# Two Helices on a Cyclic Nucleotide-Binding Domain: Notes on Interface Design

The surface covered here is mostly helical and greasy, with charged residues of both signs around it and a strand edge along one side. It belongs to a cyclic nucleotide-binding domain-containing protein from a Rhodospirillaceae bacterium. The binder is a 67-residue minibinder that lays two long helices across it.

Target sequence: MSVVDQSPHDSWADSTMAEGNESGSALQILKPDEILFGEGEVGNVAFVVESGTIEISRLSGERPVILAELERGSIFGEMALIDDQPRSATARASRETLVRKIGKKEFLQHLRSSPEAAFEMMQQLVGIIRNLNDKVCLDSWQGGEISDQADAD

Starting binder sequence: DIELIKQFLYYLKRGIEYFLEGLRYIYKKIEEGEEDEEVEEGFERLFSIHQKIVKSLIYLIVELINQ

Co-folded model of the target and the binder:
């Protein structure tokens, strides 16, 4: 069974992107628990999940805080494309995972041609915010509803 | 300190709203026929500003969670 058959959220996994990136990208298979990159590492490519699951985390002291669990169609590691900043989080495969590398030019070209791709990236970020809010255990007071709170400018 | 974390979460969501407005502006420029290289520079600037603000806030929140 092909691991790349179908996904409702696959605008970054669109085959039109994959055809032109042979010089800057490759498919990579990750074993369960394999670290793709660690917090603080230097990188210059982003990745798209083609199948499996990538766990994004940061250390607080010695304790990891899980920011997101990304599945097919998710892009991650994109911050290294824009600035020379070290990886801001650790990416680990929580099960057998296939990722595709994306370079800066491919990333920018896809954003230009697909507003849906940009919107999906924002949905991933909102998901990270919700996960952080849950970890703070803000119950009745915020209850994960920060986006619903009215601005009081 | 929960109050500080809540304030950082609030600013983080405000930063996302700013980023969304920036995206709308760039896509409007695309519709107006702006050159490909100018559009790509626009995305680079928007993402660079976004990364500095958003990642700093996420980092601070993560540090506070376990302290």
């Amino acid at each position: 069974m092909s691991v790349v058959d179908q996904s409702p959220h696959d605008s970054w996994a669109d085959s039109t992107m994959a055809e032109g990136n042979e010089s800057g990208s490759a498919l990579q298979i990750l074993k369960p628990d394999e670290i793709l990159f660690g917090e603080g590492e230097v990188g210059n490519v982003a990745f798209v999940v083609e199948s499996g699951t990538i766990e994004i985390s940061r250390l607080s002291g010695e304790r990891p805080v899980i920011l997101a669990e990304l599945e097919r169609g998710s892009i991650f590691g994109e911050m290294a494309l824009i600035d020379d900043q070290p990886r801001s989080a650790t990416a680990r495969a929580s099960r057998e995972t296939l990722v595709r590398k994306i370079g800066k030019k491919e990333f920018l070209q896809h954003l230009r041609s697909s507003p849906e791709a940009a919107f999906e990236m924002m949905q991933q970020l909102v998901g990270i915010i919700r996960n952080l809010n849950d970890k703070v255990c803000l119950d009745s007071w915020q209850g994960g509803e920060i986006s619903d709170q009215a601005d009081a400018d | 300190d929960i109050e500080l974390i809540k304030q950082f979460l609030y600013y983080l969501k405000r930063g996302i709203e700013y980023f969304l407005e920036g995206l709308r502006y760039i896509y409007k420029k695309i519709e107006e026929g702006e050159e490909d290289e100018e559009v790509e520079e626009g995305f680079e600037r928007l993402f660079s500003i976004h990364q500095k603000i958003v990642k700093s806030l996420i980092y601070l929140i993560v540090e506070l969670i376990n302290q």

Helix 1 of the binder ran along target residues from Arg112 to Val136. Helix 2 crossed Phe107, Leu111 and Met79, then followed the strand edge at Ser60, Val65 and Leu67.

All structures and binding effects were computed by a model, not measured. Each mutant was compared with the baseline, the best design so far, and its substitutions were kept only if it replaced that baseline.

## The middle of helix 2 and the start of helix 1

The first mutant carried F47R, Q51R and N66D, all on helix 2. In the baseline, the binder's Phe47 lay against target Phe107, Leu111 and Met121. Gln51 touched target Met79 and its side chain hydrogen-bonded to that residue's backbone, while Asn66 hydrogen-bonded to target Ser60. Computed binding went down sharply, and the baseline stood. The model settled on no reliable pose, so new contacts cannot be read. A charged arginine at 47 probably suited that nonpolar pocket poorly, though the three substitutions were not separated.

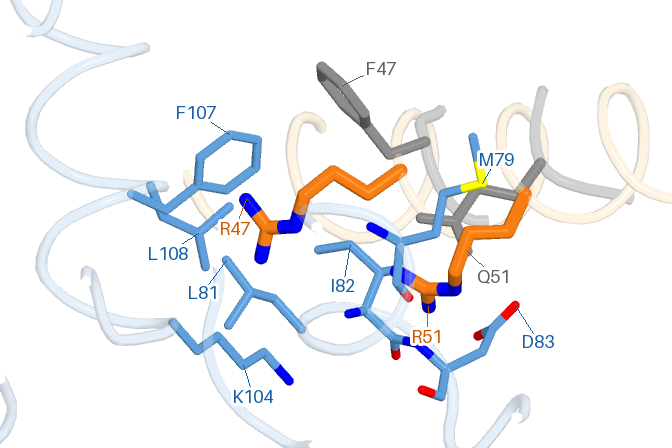
Close-up of F47R and Q51R on the earlier design's pose, with the old side chains gray, the new ones orange and target Met79, Ile82, Phe107 and neighbors blue. The close-ups each come from a single predicted structure, whose polar contacts are dashed; the text follows the consensus of the predictions, so the two can differ.

The next mutant combined I2L on helix 1 with E63I on helix 2. Ile2 only grazed target Val136, and Glu63 only grazed target Leu59 and Ser60. Predicted affinity was far lower, so neither substitution was kept. Again no dependable pose emerged, and such slight starting contacts do not explain so large a loss.

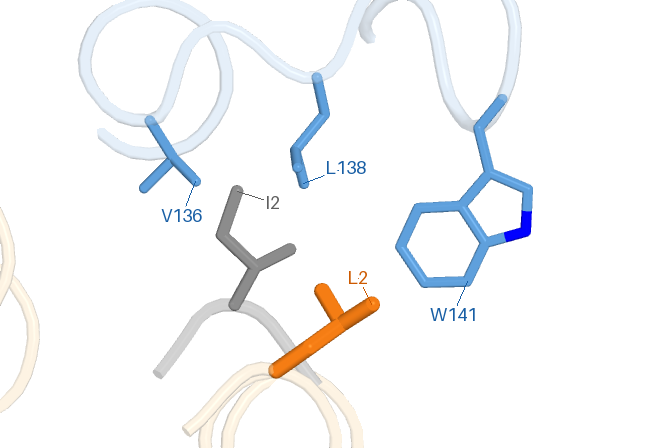
Close-up of I2L on the earlier design's pose, with target Val136, Leu138 and Trp141.

K13R and F47P came together next. Lys13 rested on target Ile129, and Phe47 still filled the site at Phe107, Leu111 and Met121. This mutant was expected to reduce affinity greatly, and the baseline was unchanged. No trustworthy interface was modelled. Proline tends to disrupt a helix, which may be why F47P was tolerated so badly in the middle of one.

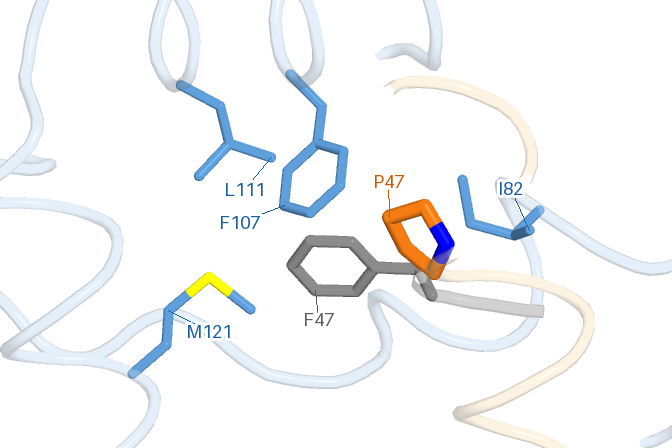
Close-up of F47P on the earlier design's pose, with target Ile82, Phe107, Leu111 and Met121.

## Helix 2 from Gln51 to Ile65

L20M on helix 1 was paired with I61Q on helix 2. Leu20 touched target Met122, and Ile61 touched target Leu132. Computed binding went up, and both substitutions entered the baseline. Met20 now reached target Phe119 as well as Met122. The side chain of Gln61 hydrogen-bonded to the backbone of target Leu67 while still touching Leu67 and Leu132. That added bond may have helped, but the whole pose also shifted, dropping some helix 1 contacts and forming others.

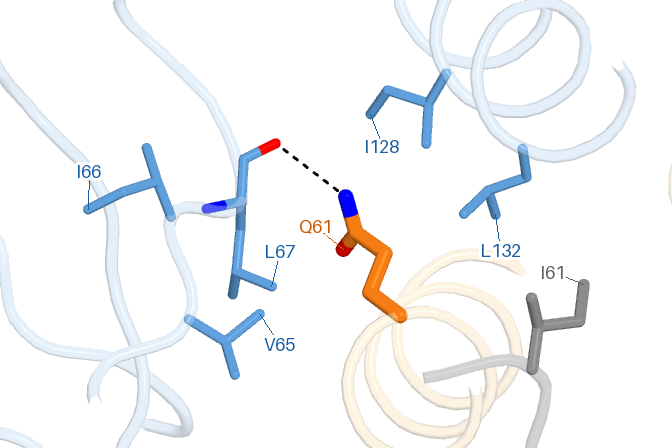
Close-up of I61Q, the old binder laid on the new pose, with target Val65, Ile66, Leu67, Ile128 and Leu132.

Two neighbors, L64M and I65E, were then substituted. Leu64 sat against target Lys135 and Val136, and Ile65 against target Arg63 and Val65. Predicted affinity was lower, and the baseline stayed. Met64 added a contact with Leu132, while Glu65 formed salt bridges with target Arg63 and Lys135. On paper this looks like a gain, so the contacts do not explain the loss.

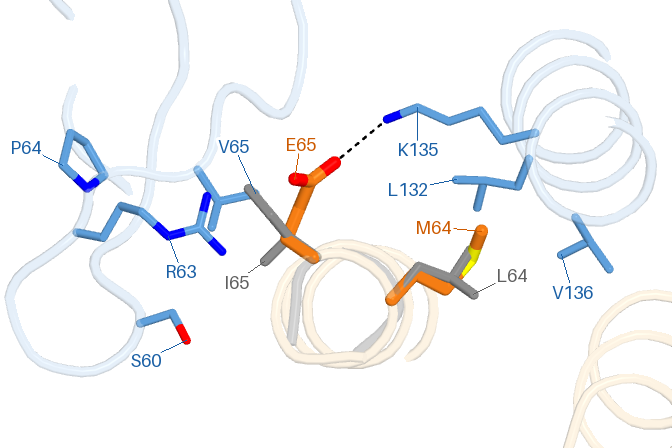
Close-up of L64M and I65E, with target Ser60, Arg63, Pro64, Val65, Leu132, Lys135 and Val136.

I2L returned, this time with Q51V. Ile2 made only slight contact with target Val136 and Ser140. The Gln51 side chain hydrogen-bonded to the Met79 backbone and to Asp83, and also lay against Met79 and Ile82. The mutant was expected to enhance affinity, and both substitutions were kept. Leu2 touched the target as lightly as before. Val51 gave up both hydrogen bonds but stayed on Met79 and Ile82, where a nonpolar side chain is plausibly a good match.

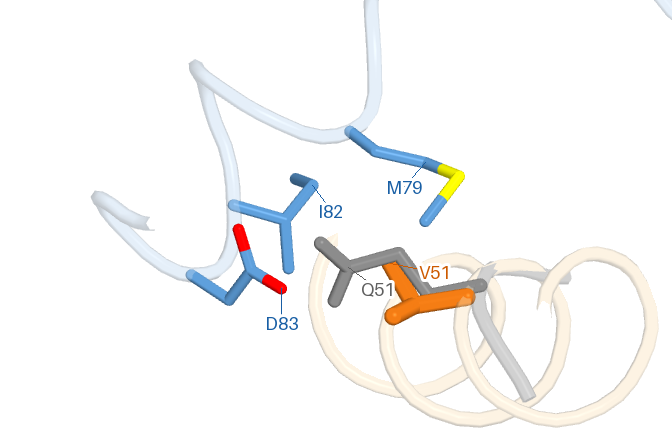
Close-up of Q51V, with target Met79, Ile82 and Asp83.

## Helix 1 and its partners

A mutant with four substitutions followed: M20I, L23N and Y27W on helix 1, and F43Y on helix 2. Met20 and Leu23 both met target Phe119, with Met20 also on Met122 and Leu23 on Ala118. The Tyr27 side chain hydrogen-bonded to the Leu111 backbone and leaned on Pro115 and Ala118. Phe43 covered target Leu111 and Arg112. Computed binding went down by a wide margin, and all four were dropped. No clear pose was left to inspect. Polar Asn23 facing Ala118 and Phe119 is one likely fault among several possible ones.

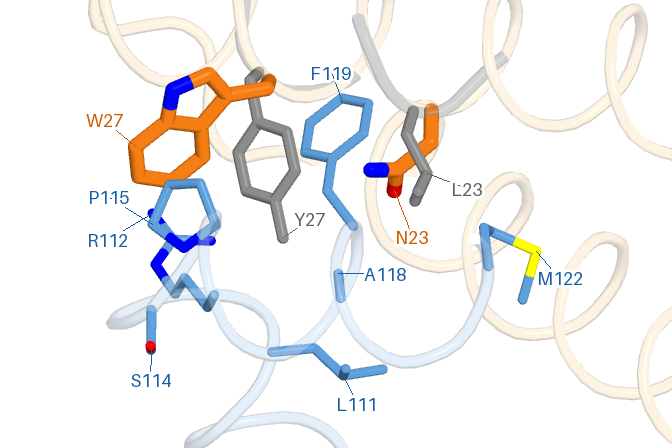
Close-up of L23N and Y27W on the earlier design's pose, with target Leu111, Arg112, Ser114, Pro115, Ala118, Phe119 and Met122.

D1S, E3K and E17Y changed three residues near the start and middle of the chain, none of which held a steady contact with the target. Predicted affinity was essentially unchanged, and the baseline was retained. The new side chains found no lasting contact either, which probably accounts for the flat result.

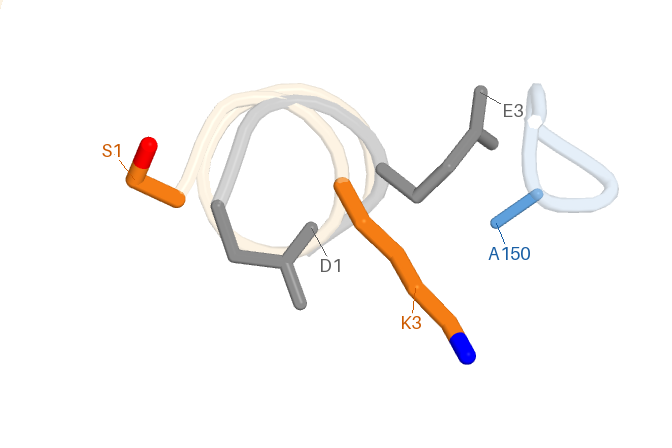
Close-up of D1S and E3K, with target Ala150.

Next came L2F, L9E and I30V on helix 1, with L64R on helix 2. Leu2 grazed Val136 and Ser140, while Leu9 nestled among target Ile129, Leu132 and Asn133. Ile30 covered target Arg112, and Leu64 touched Leu132 and Val136. Predicted affinity was much lower, and none of the four was kept. Phe2 lost its slight contact, and Val30 and Glu9 kept only faint ones, with Arg112 and Asn133. Arg64 hydrogen-bonded to the Leu132 backbone but left Val136. A negative charge at 9 was probably unwelcome beside Ile129 and Leu132.

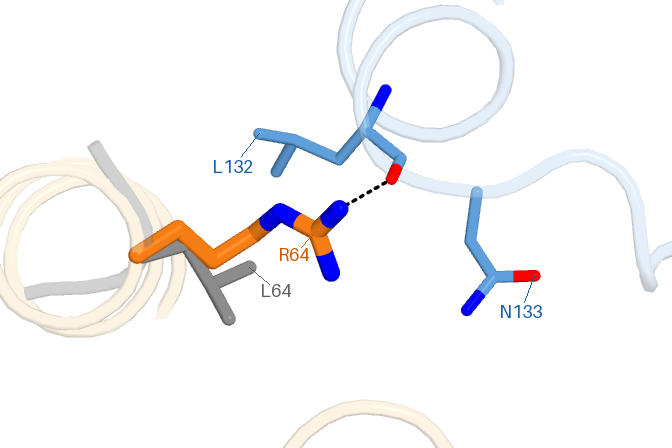
Close-up of L64R, the old binder laid on the new pose, with target Leu132 and Asn133.

## The Glu78 and Met79 patch

This mutant joined D1S and F8K, at positions without steady target contact, to H50Y and V54K on helix 2. His50 hydrogen-bonded to target Glu78 and also touched Met122. Val54 sat on target Met79 and Leu125. Computed binding went up, and all four substitutions joined the baseline. Tyr50 kept the bond to Glu78 and spread onto Ile82, Met121 and Leu125. Lys54 held Met79 and Leu125 while adding a salt bridge to Glu78. Opposite charges make that pairing a reasonable source of the gain, though the mutant does not isolate it.

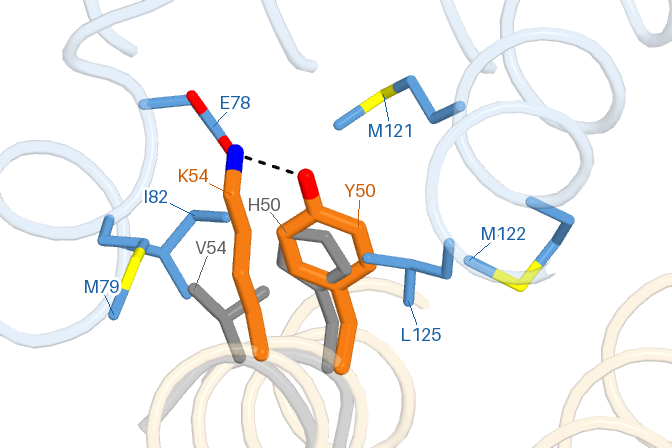
Close-up of H50Y and V54K, with target Glu78, Met79, Ile82, Met121, Met122 and Leu125.

I30V was tried again, now beside L57F. Ile30 covered target Arg112, and Leu57 lay on Leu125, Ile128 and Ile129. Predicted affinity was lower, and the baseline held. Val30 no longer reached the target steadily. Phe57 kept the two isoleucines but exchanged Leu125 for Leu132. The larger ring may have disturbed the fit, since Ile16 and Val62 also lost contacts.

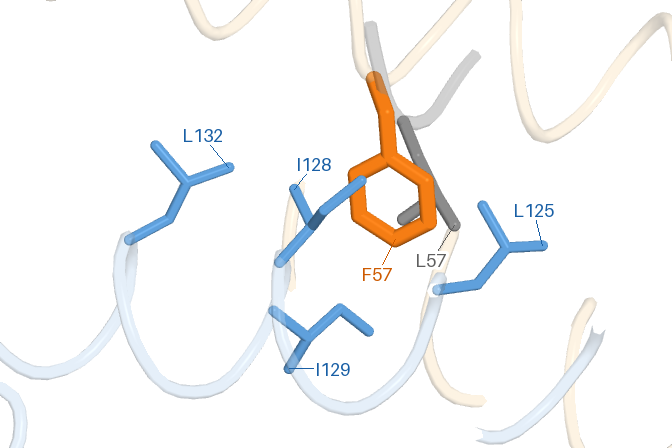
Close-up of L57F, with target Leu125, Ile128, Ile129 and Leu132.

V51W and V62Y put large aromatics on helix 2. Val51 touched target Met79, Ile82 and Asp83, and Val62 touched Ser60 and Val65. The pair was expected to reduce affinity strongly, and the baseline stayed. Trp51 held Met79 and Ile82 but lost Asp83, while Tyr62 moved to Arg58. Their bulk may have crowded the helix, because nearby Ile58 lost its contacts with target Leu67 and Met79.

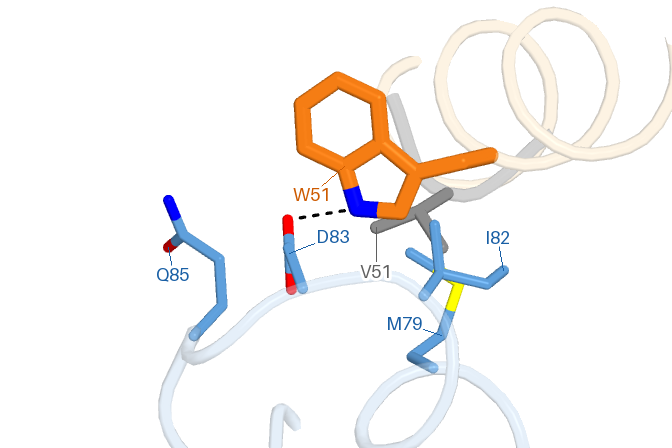
Close-up of V51W, with target Met79, Ile82, Asp83 and Gln85.

V51Q and Q61I restored the starting residues at two positions. Val51 was on Met79, Ile82 and Asp83. The Gln61 side chain hydrogen-bonded to the Leu67 backbone and touched Leu67, Ile128 and Leu132. Computed binding went down, so the baseline kept Val51 and Gln61. Gln51 regained its hydrogen bond to the Met79 backbone, but Ile61 lost the one to Leu67 along with the Ile128 contact. Losing a polar partner at 61 may have mattered, though the two reversals were not tested apart.

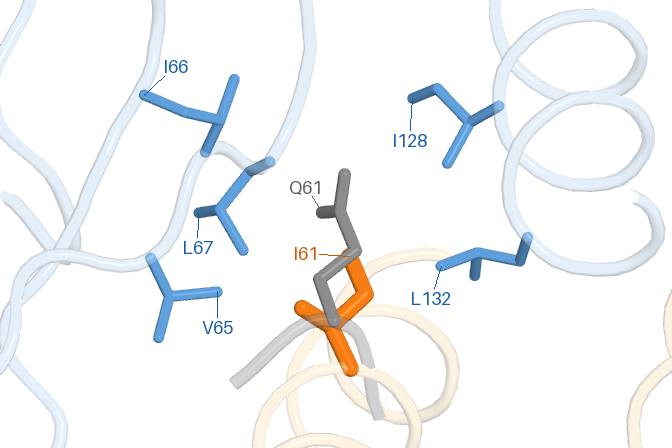
Close-up of Q61I, with target Val65, Ile66, Leu67, Ile128 and Leu132.

## Both helices around Met121 and Leu125

I16V, F47M and I65A each replaced a nonpolar residue with another. Ile16 touched target Leu125 and Val126. Phe47 met Ile82, Phe107, Leu111 and Met121, and Ile65 met Arg63 and Val65. Predicted affinity was higher, and all three became part of the baseline. Met47 touched the same four residues, Val16 now met Met122, Leu125 and Ile129, and Ala65 kept only Val65. Nearby Asn66 gained a hydrogen bond to Arg63. Methionine is nonpolar too, which probably explains why the pocket accepted it, but the source of the gain is unresolved.

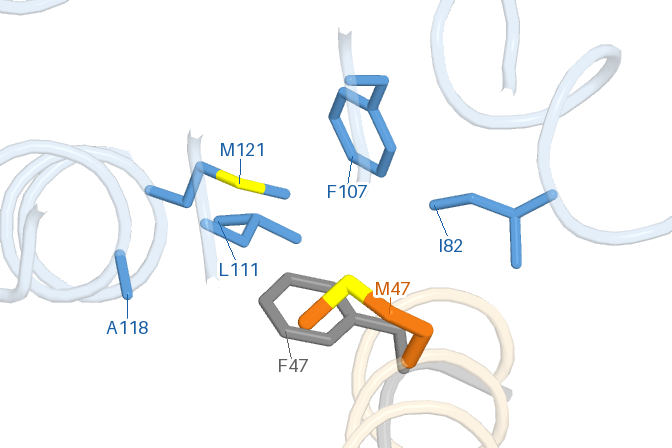
Close-up of F47M, with target Ile82, Phe107, Leu111, Ala118 and Met121.

L9F and Y27F both placed phenylalanine on helix 1. Leu9 touched Leu132 and Asn133. Tyr27 leaned on Pro115 and Ala118, and its side chain hydrogen-bonded to the Leu111 backbone. Predicted affinity was far lower, and neither was kept. Phe9 added Ile129, and Phe27 added Arg112 and Ser114, but the bond to Leu111 was gone. Phenylalanine has no hydroxyl to replace it, a likely part of the loss.

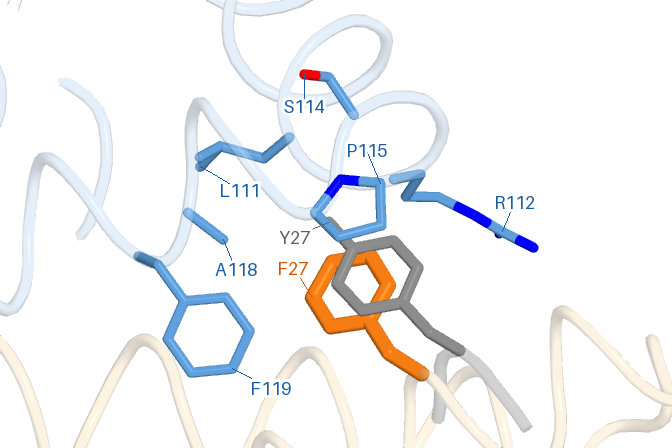
Close-up of Y27F, with target Leu111, Arg112, Ser114, Pro115, Ala118 and Phe119.

L23Y and K54F were paired across the helices. Leu23 rested on Ala118 and Phe119, while Lys54 held its salt bridge to Glu78 and lay on Met79 and Leu125. Computed binding went down, and the baseline remained. Tyr23 lost Phe119. Phe54 added Ile128, but an uncharged ring cannot keep the salt bridge, which may have cost more than the new contact returned.

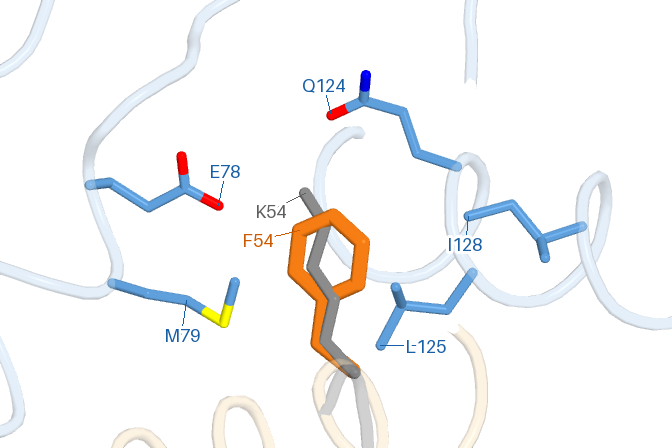
Close-up of K54F, with target Glu78, Met79, Gln124, Leu125 and Ile128.

L23F and Q61R revisited two positions. Leu23 was again on Ala118 and Phe119, and Gln61 on Leu67, Ile128 and Leu132, with its bond to the Leu67 backbone. The mutant was expected to reduce affinity, and it was set aside. Phe23 exchanged Phe119 for Met122. Arg61 hydrogen-bonded to the Ile66 backbone instead, and came close to target Lys135, whose like charge may have been unfavorable.

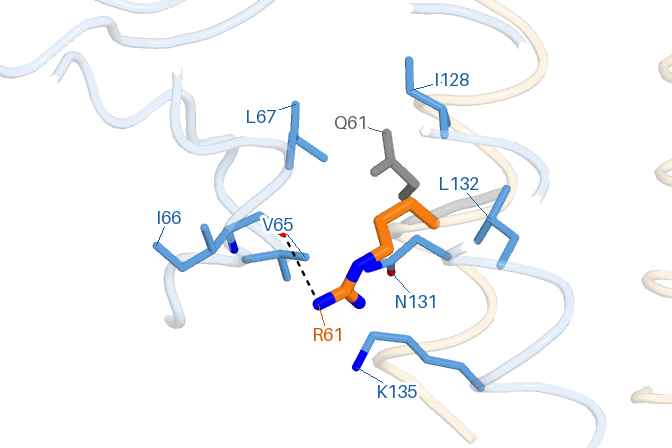
Close-up of Q61R, with target Val65, Ile66, Leu67, Ile128, Asn131, Leu132 and Lys135.

Y50H, V51K and A65I altered helix 2 at three points. Tyr50 hydrogen-bonded to Glu78 and touched Ile82, Met121 and Leu125. Val51 lay on Met79, Ile82 and Asp83, and Ala65 on Val65. Predicted affinity was lower, and the baseline was kept. His50 lost the hydrogen bond and Ile82, while Ile65 still met only Val65. Lys51 gained a salt bridge to Asp83, but the binder's Lys55 lost its own, so the new charge may have brought little net benefit.

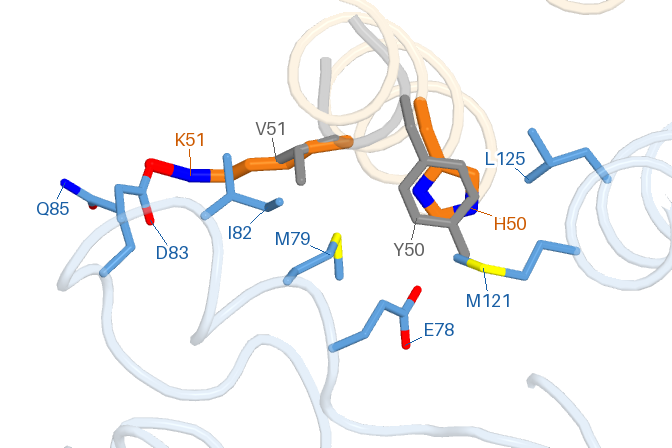
Close-up of Y50H and V51K, with target Glu78, Met79, Ile82, Asp83, Gln85, Met121 and Leu125.

## The complete interface

The best design overall was the baseline formed by I16V, F47M and I65A on top of the earlier kept substitutions. Its predicted affinity was far higher than that of the starting design, and its interface was modelled with confidence.

Final binder sequence: SLELIKQKLYYLKRGVEYFMEGLRYIYKKIEEGEEDEEVEEGFERLMSIYVKIKKSLIYLQVELANQ

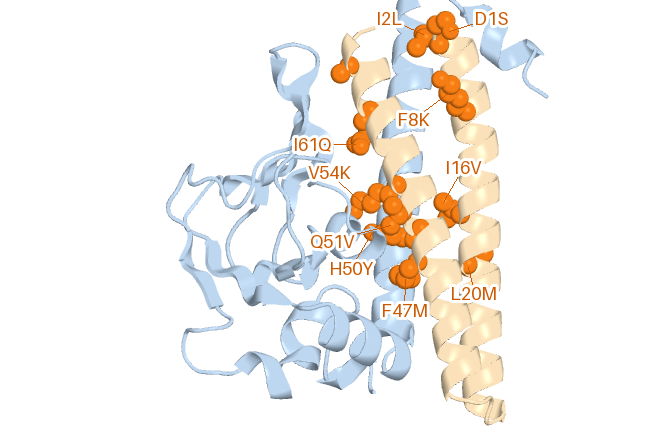
The whole final complex, with the target pale blue, the binder pale orange and side chains that differ from the start as orange spheres.

## What this target wants from a binder

The predictions favored a nonpolar core with a few well-placed polar groups. On helix 1, leucine at 9 and 23 suited the surface from Ala118 to Asn133; charged, polar or larger replacements appeared only in mutants that fell. Tyr27 looked valuable for combining nonpolar contact with a hydrogen bond to the Leu111 backbone, and both aromatic replacements came with large losses.

On helix 2, position 47 needed a flexible or aromatic nonpolar side chain, not arginine or proline. Position 51 favored compact valine over glutamine, lysine, arginine or tryptophan. Tyr50 and Lys54 together served Glu78 while covering nearby nonpolar residues. Gln61 suited the Leu67 backbone better than isoleucine or arginine did, and small Ala65 was preferred to isoleucine or glutamate.

Things to avoid were charge within the greasy core, extra bulk at 51, 57 and 62, and trust in a new salt bridge by itself, since Glu65 and Lys51 each formed one in a weaker-scoring mutant. Every mutant combined substitutions, so these preferences are computed tendencies, not isolated effects.